The target is ribonuclease P protein component 4 from a Thermoplasmatota archaeon, part of the enzyme that trims precursor tRNA. The binder is a nanobody, numbered sequentially along its chain.

Target sequence: MARRVKKKVQQQIGEKRINRLFTVAKHQAKQGNIDYANNATRIARRIAMKTTQSLPKHYKHLLCKHCHHYLYPPITCRTRIDNGMKTITCFHCQKHSRYPYKPRK

Starting nanobody: EVQLVESGGGLVQPGGSLRLSCAASDYLSNFVLLGWYRQAPGKGREFVAAINDDDDTDYADSVKGRFTISRDNSKNTVYLQMNSLRAEDTAVYYCAALSRRDASYFYWGQGTQVTVSS

The target site spans helix residues K30, Q31, I34 and D35, strand residues R78, R80 and Q94, and loop residues G32, N33, P74, I75, F91 and H92. All structures and binding effects here are computed, not measured in a laboratory.

Each variant is compared with the baseline, the best design so far. Edited positions belong to the binder, and the residues they contact belong to the target.

What do L to F at position 33, D to Y at 53, R to Q at 100 and F to S at 106 do together? L33 touches target I75 and F91, D53 pairs with R78, R100 hydrogen-bonds to Q94, and F106 covers G32, I34 and I75.

Result: Computed binding goes down. F33 trades F91 for P74, Y53 and S106 make hydrogen bonds, and Q100 makes little contact. These bonds probably cannot repay the lost salt bridge and packing.

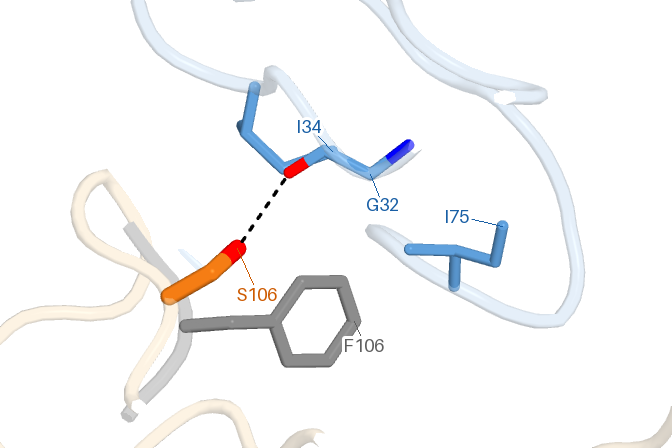
F to S at 106 near target G32, I34 and I75, with the old side chain gray, the new orange and target residues blue. Dashes in these pictures mark polar contacts in a single prediction; a bond that most other predictions lack is treated as absent in the text.

What about V to D at position 32 and D to A at 58? In CDR1, V32 rests on target F91; in CDR2, D58 rests on P74.

Result: Predicted affinity decreases sharply, and no reliable pose emerges. A charge against F91's nonpolar ring is a plausible cause.

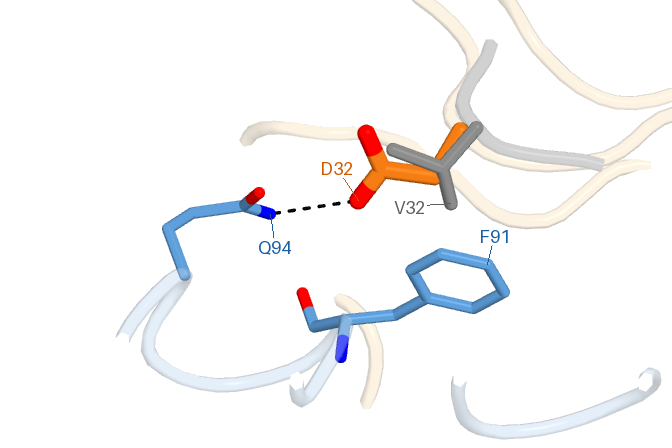
V to D at 32 near target F91 and Q94.

How do D to V at position 53 and F to R at 106 fare? D53 pairs with target R78, and F106, in CDR3, covers G32, I34 and I75.

Result: The variant ranks far lower, with its placement uncertain. Valine cannot form a salt bridge, and arginine likely suits the nonpolar patch poorly.

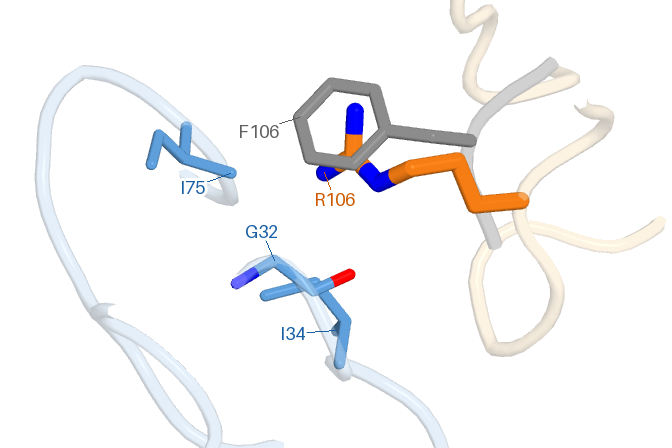
F to R at 106 near target G32, I34 and I75.

What follows from V to I at position 32 and S to T at 104? V32 touches target F91, while S104 hydrogen-bonds to H92 and to D35's backbone.

Result: Predicted affinity increases, making this the baseline. I32 also reaches Q94, and T104 keeps the backbone bond while packing against H92. Each adds a methyl group, which may fill spare room.

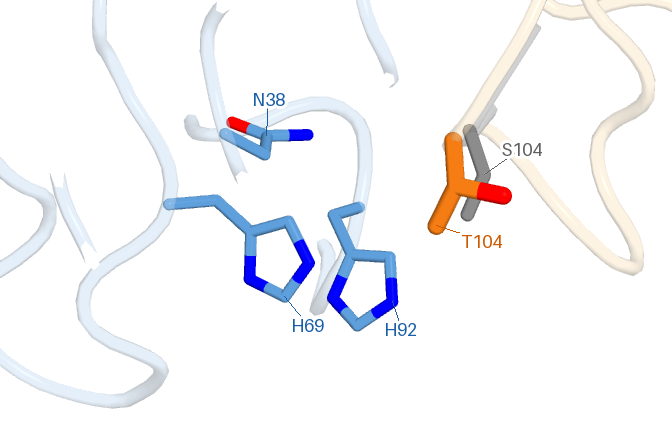
S to T at 104 near target N38, H69 and H92.

What happens with T to H at position 104 and F to D at 106? T104 meets target D35 and H92, and F106 lies over G32, I34 and I75.

Result: Computed binding goes down steeply, leaving no dependable pose. Histidine may be too bulky, and aspartate puts charge on a nonpolar surface.

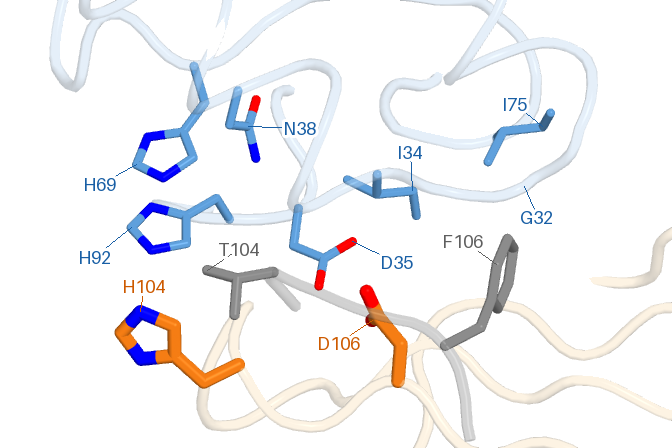
The edits at 104 and 106, overlaid on the earlier pose, near target I34, D35, I75 and H92.

What if I to M at position 32, D to W at 58, L to I at 98 and F to S at 106 are combined? I32 and L98 touch target F91, D58 touches P74, and F106 covers the I75 patch.

Result: Predicted affinity is much lower, and the pose is unresolved. Reshaping so much packing may spoil the fit, but no edit can be singled out.

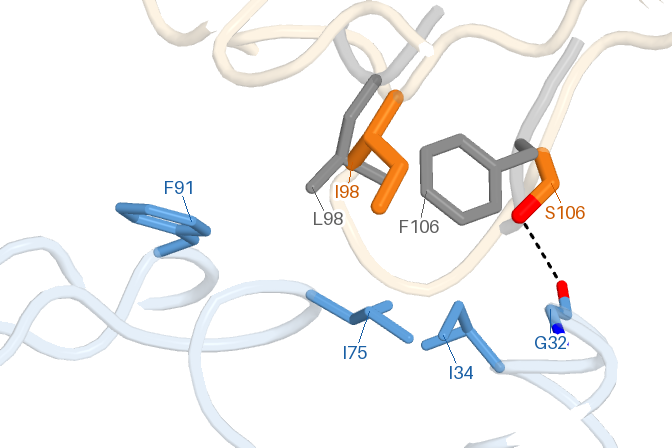
The edits at 98 and 106 near target G32, I34, I75 and F91.

How does CDR2 respond to D to L at position 54 and D to H at 58? D54 forms salt bridges with target R78 and R80, and D58 touches P74.

Result: The pair is expected to enhance affinity and becomes the baseline. L54 packs against R78, and H58 against P74. Arginine's hydrocarbon stem and proline's ring may welcome less polar partners, especially with binder D53 and D56 supplying charge nearby.

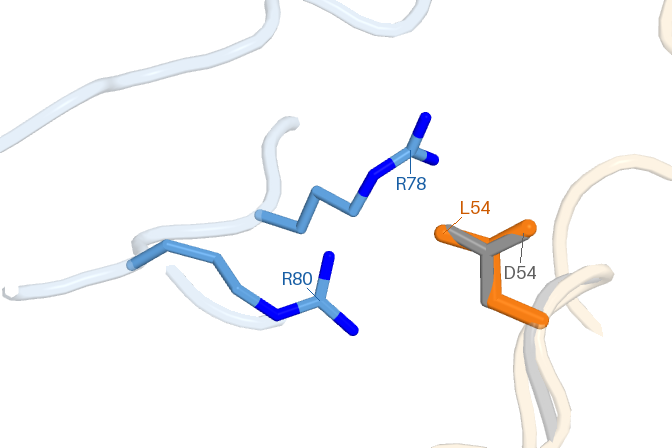
D to L at 54 near target R78 and R80.

What comes of D to G at position 55, D to E at 56, Y to S at 105 and F to P at 106? D55 has no lasting contact, D56 pairs with target R80, Y105 touches D35, and F106 covers the I75 patch.

Result: Predicted affinity is about the same, so the baseline stays. E56 keeps the salt bridge, S105 grazes D35 and P106 packs on I34. A new backbone bond from binder F47 to target K30 may offset lost packing.

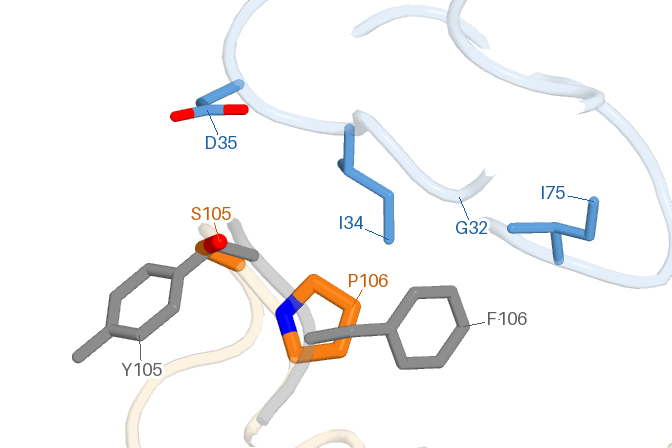
The edits at 105 and 106 near target G32, I34, D35 and I75.

What about L to D at position 98 and A to V at 103? In this baseline, L98 touches target I34 and A103 touches F91.

Result: This variant ranks much lower and has no trustworthy pose. Burying aspartate is probably costly, and valine may crowd F91.

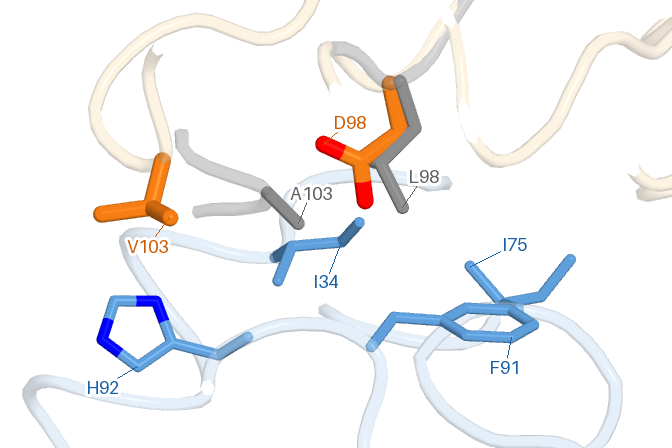
The edits at 98 and 103, overlaid on the earlier pose, near target I34 and F91.

What do I to D at position 32 and L to K at 54 bring? I32 contacts target F91 and Q94, and L54 lies against R78.

Result: Predicted affinity decreases greatly, with no settled pose. Aspartate again faces an aromatic ring, and the arginines may repel lysine.

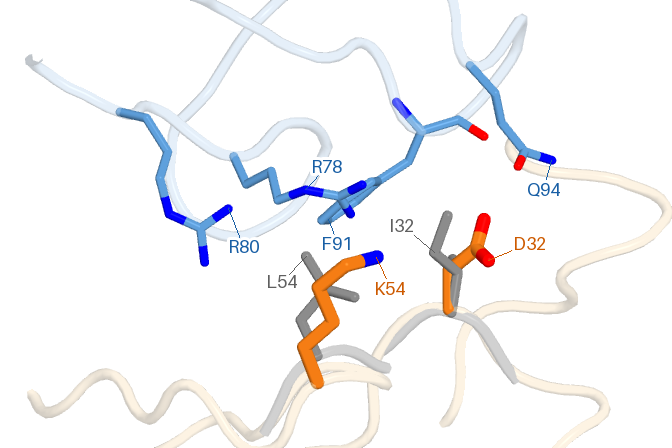
The edits at 32 and 54, overlaid on the earlier pose, near target R78, R80, F91 and Q94.

How do D to Y at position 56 and A to N at 103 compare? D56 pairs with target R80, and A103 sits against F91.

Result: Computed binding goes down markedly, and the placement is doubtful. Losing the acid may matter, as may enlarging position 103.

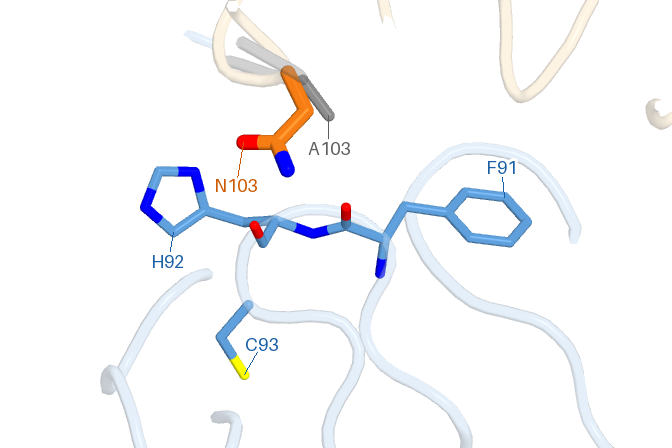
A to N at 103, overlaid on the earlier pose, near target F91, H92 and C93.

What follows from N to D at position 52, D to G at 55, Y to S at 105 and F to Y at 106? N52 brushes target R78 and F91, D55 has no stable partner, Y105 touches D35, and F106 covers the I75 patch.

Result: Predicted affinity is higher, and these edits enter the baseline. D52 pairs with R78, S105 touches D35, and Y106 packs on G32 and I75 while hydrogen-bonding to I75's backbone. The new polar bonds may outweigh contacts lost at binder positions 103 and 104, though no edit is isolated.

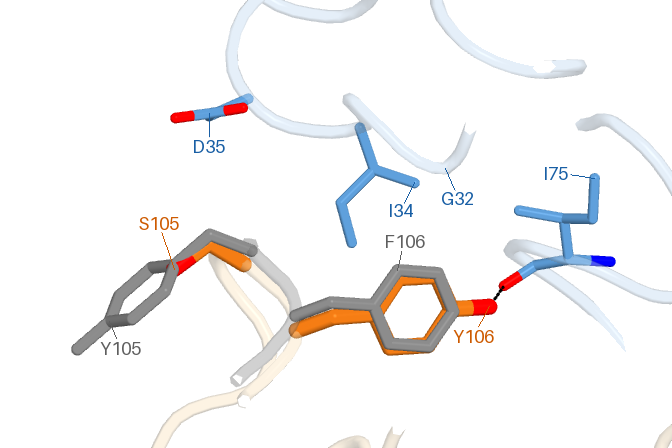
The edits at 105 and 106 near target G32, I34, D35 and I75.

What happens with L to Q at position 33, D to E at 52, D to R at 56 and S to T at 105? L33 touches target I75 and F91, D52 pairs with R78, D56 with R80, and S105 meets D35.

Result: The set is expected to reduce affinity. E52 keeps its salt bridge, T105 scarcely meets D35, and Q33 and R56 bond to target backbone. Those bonds seem poor substitutes for leucine's packing and the R80 pairing.

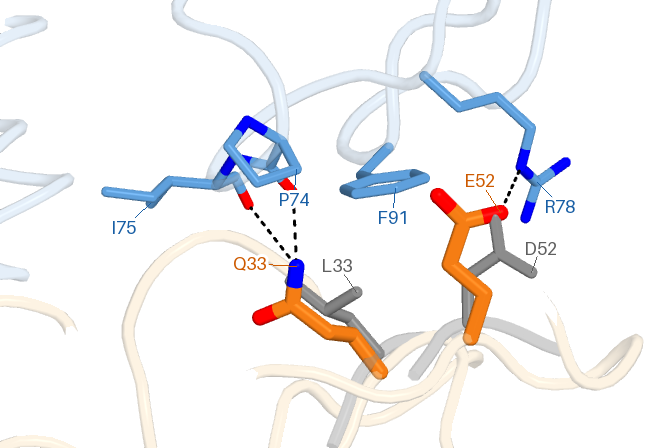
The edits at 33 and 52 near target P74, I75, R78 and F91.

What about T to S at position 104 and Y to P at 106? T104 now only skims target I34, D35 and H92, while Y106 holds G32 and I75.

Result: Computed binding is essentially unchanged, and the baseline stands. S104 regains the backbone bond to D35, P106 touches I34, and binder A103 returns to F91, perhaps balancing the lost tyrosine contacts.

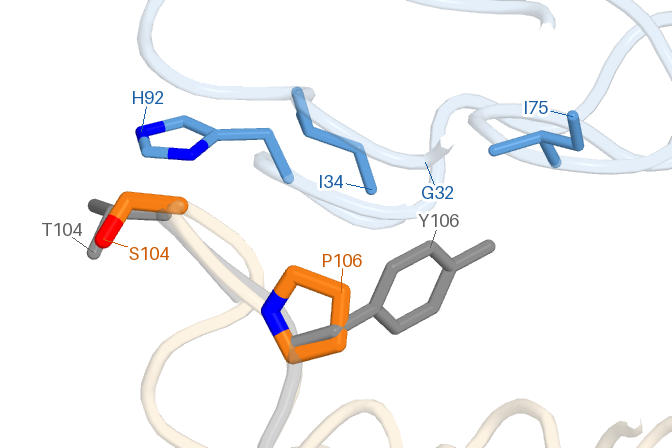
The edits at 104 and 106 near target G32, I34, I75 and H92.

How do D to G at position 53 and R to D at 100 fare? D53 pairs with target R78, and R100's backbone bonds to Q94.

Result: Predicted affinity is far lower, with no convincing pose. The lost salt bridge may contribute; a backbone contact alone does not explain any effect of the charge reversal.

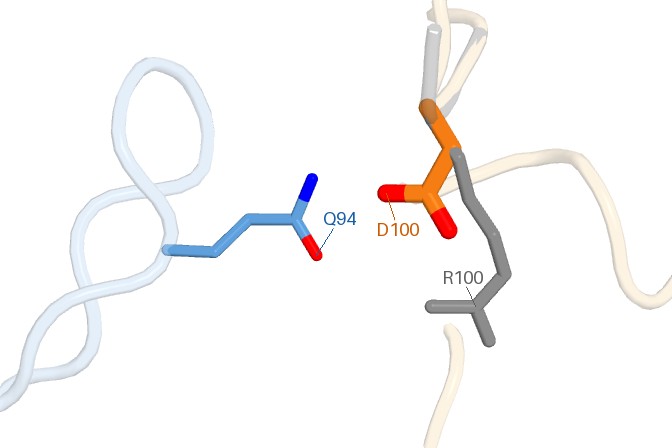
R to D at 100, overlaid on the earlier pose, near target Q94.

What do I to F at position 32 and S to K at 105 do? I32 contacts target F91 and Q94, and S105 contacts D35.

Result: The variant ranks lower. Both new residues keep those partners, but binder R100 loses its bond to Q94, possibly displaced by the larger ring.

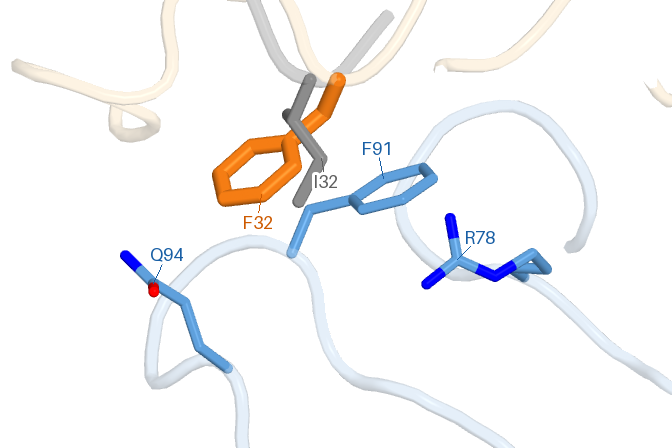
I to F at 32 near target R78, F91 and Q94.

What comes of S to P at position 99 and Y to D at 106? S99 has no regular contact, and Y106 engages target G32 and I75.

Result: Predicted affinity decreases. P99 also lacks a partner, and D106 only grazes G32 and I34. The uncovered patch is a likely cause, though proline could also distort CDR3.

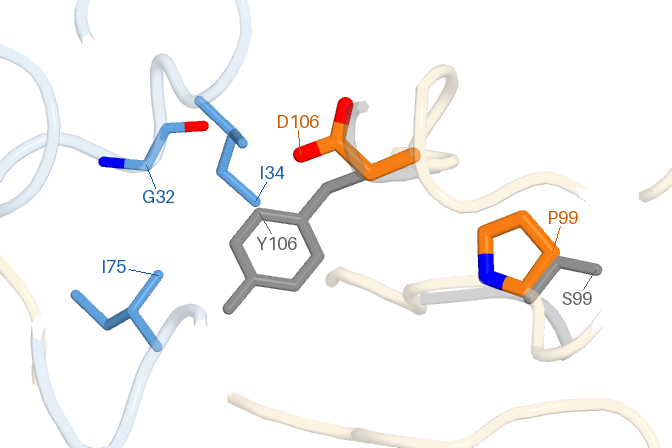
The edits at 99 and 106 near target G32, I34 and I75.

What about L to H at position 98 and T to R at 104? L98 now rests on target F91, and T104 lightly touches I34, D35 and H92.

Result: Computed binding goes down. H98 still meets F91, R104 finds no steady partner, and binder S105 and Y106 lose packing. Arginine's bulk may shift the loop.

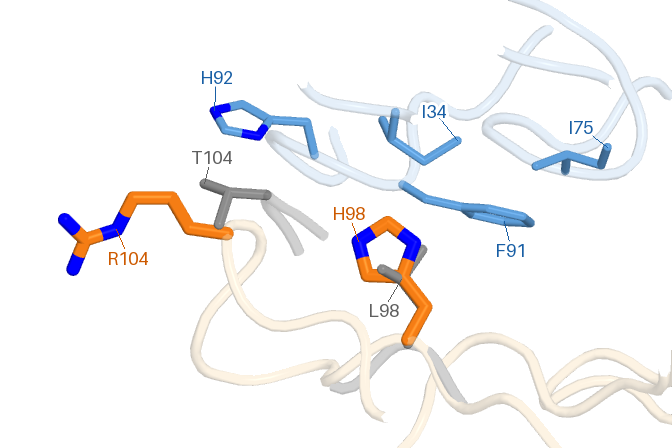
The edits at 98 and 104 near target I34, I75, F91 and H92.

The best design ranks far higher than the start and has a confidently predicted interface. It carries I32, D52, L54, G55, H58, T104, S105 and Y106.

Final nanobody: EVQLVESGGGLVQPGGSLRLSCAASDYLSNFILLGWYRQAPGKGREFVAAIDDLGDTHYADSVKGRFTISRDNSKNTVYLQMNSLRAEDTAVYYCAALSRRDATSYYWGQGTQVTVSS

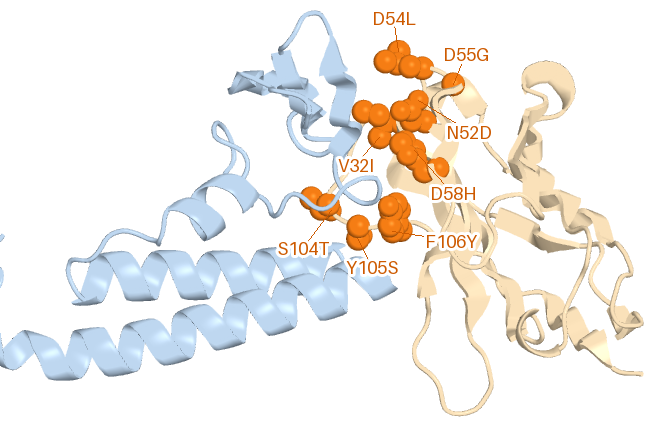
The final complex, with the target pale blue, the binder pale orange and changed side chains as orange spheres.

The predictions favor nonpolar cover for target I75 and F91, supplied by isoleucine at binder position 32, leucine at 33 and 98, and an aromatic ring at 106, where proline also seems tolerated. Target R78 and R80 favor acids at 52, 53 and 56, with leucine alongside at 54, while histidine at 58 meets P74. Binder R100 bonds to Q94, and framework residues Y37, R45, F47 and W108 hold the region around target Q31, G32, N33 and I75.

Since every variant combines edits, the cautions are inferences. The predictions favor keeping 103 and 104 small, and avoiding charge at 32, 98 and 106, positive residues at 54 and 56, and loss of the acid at 53.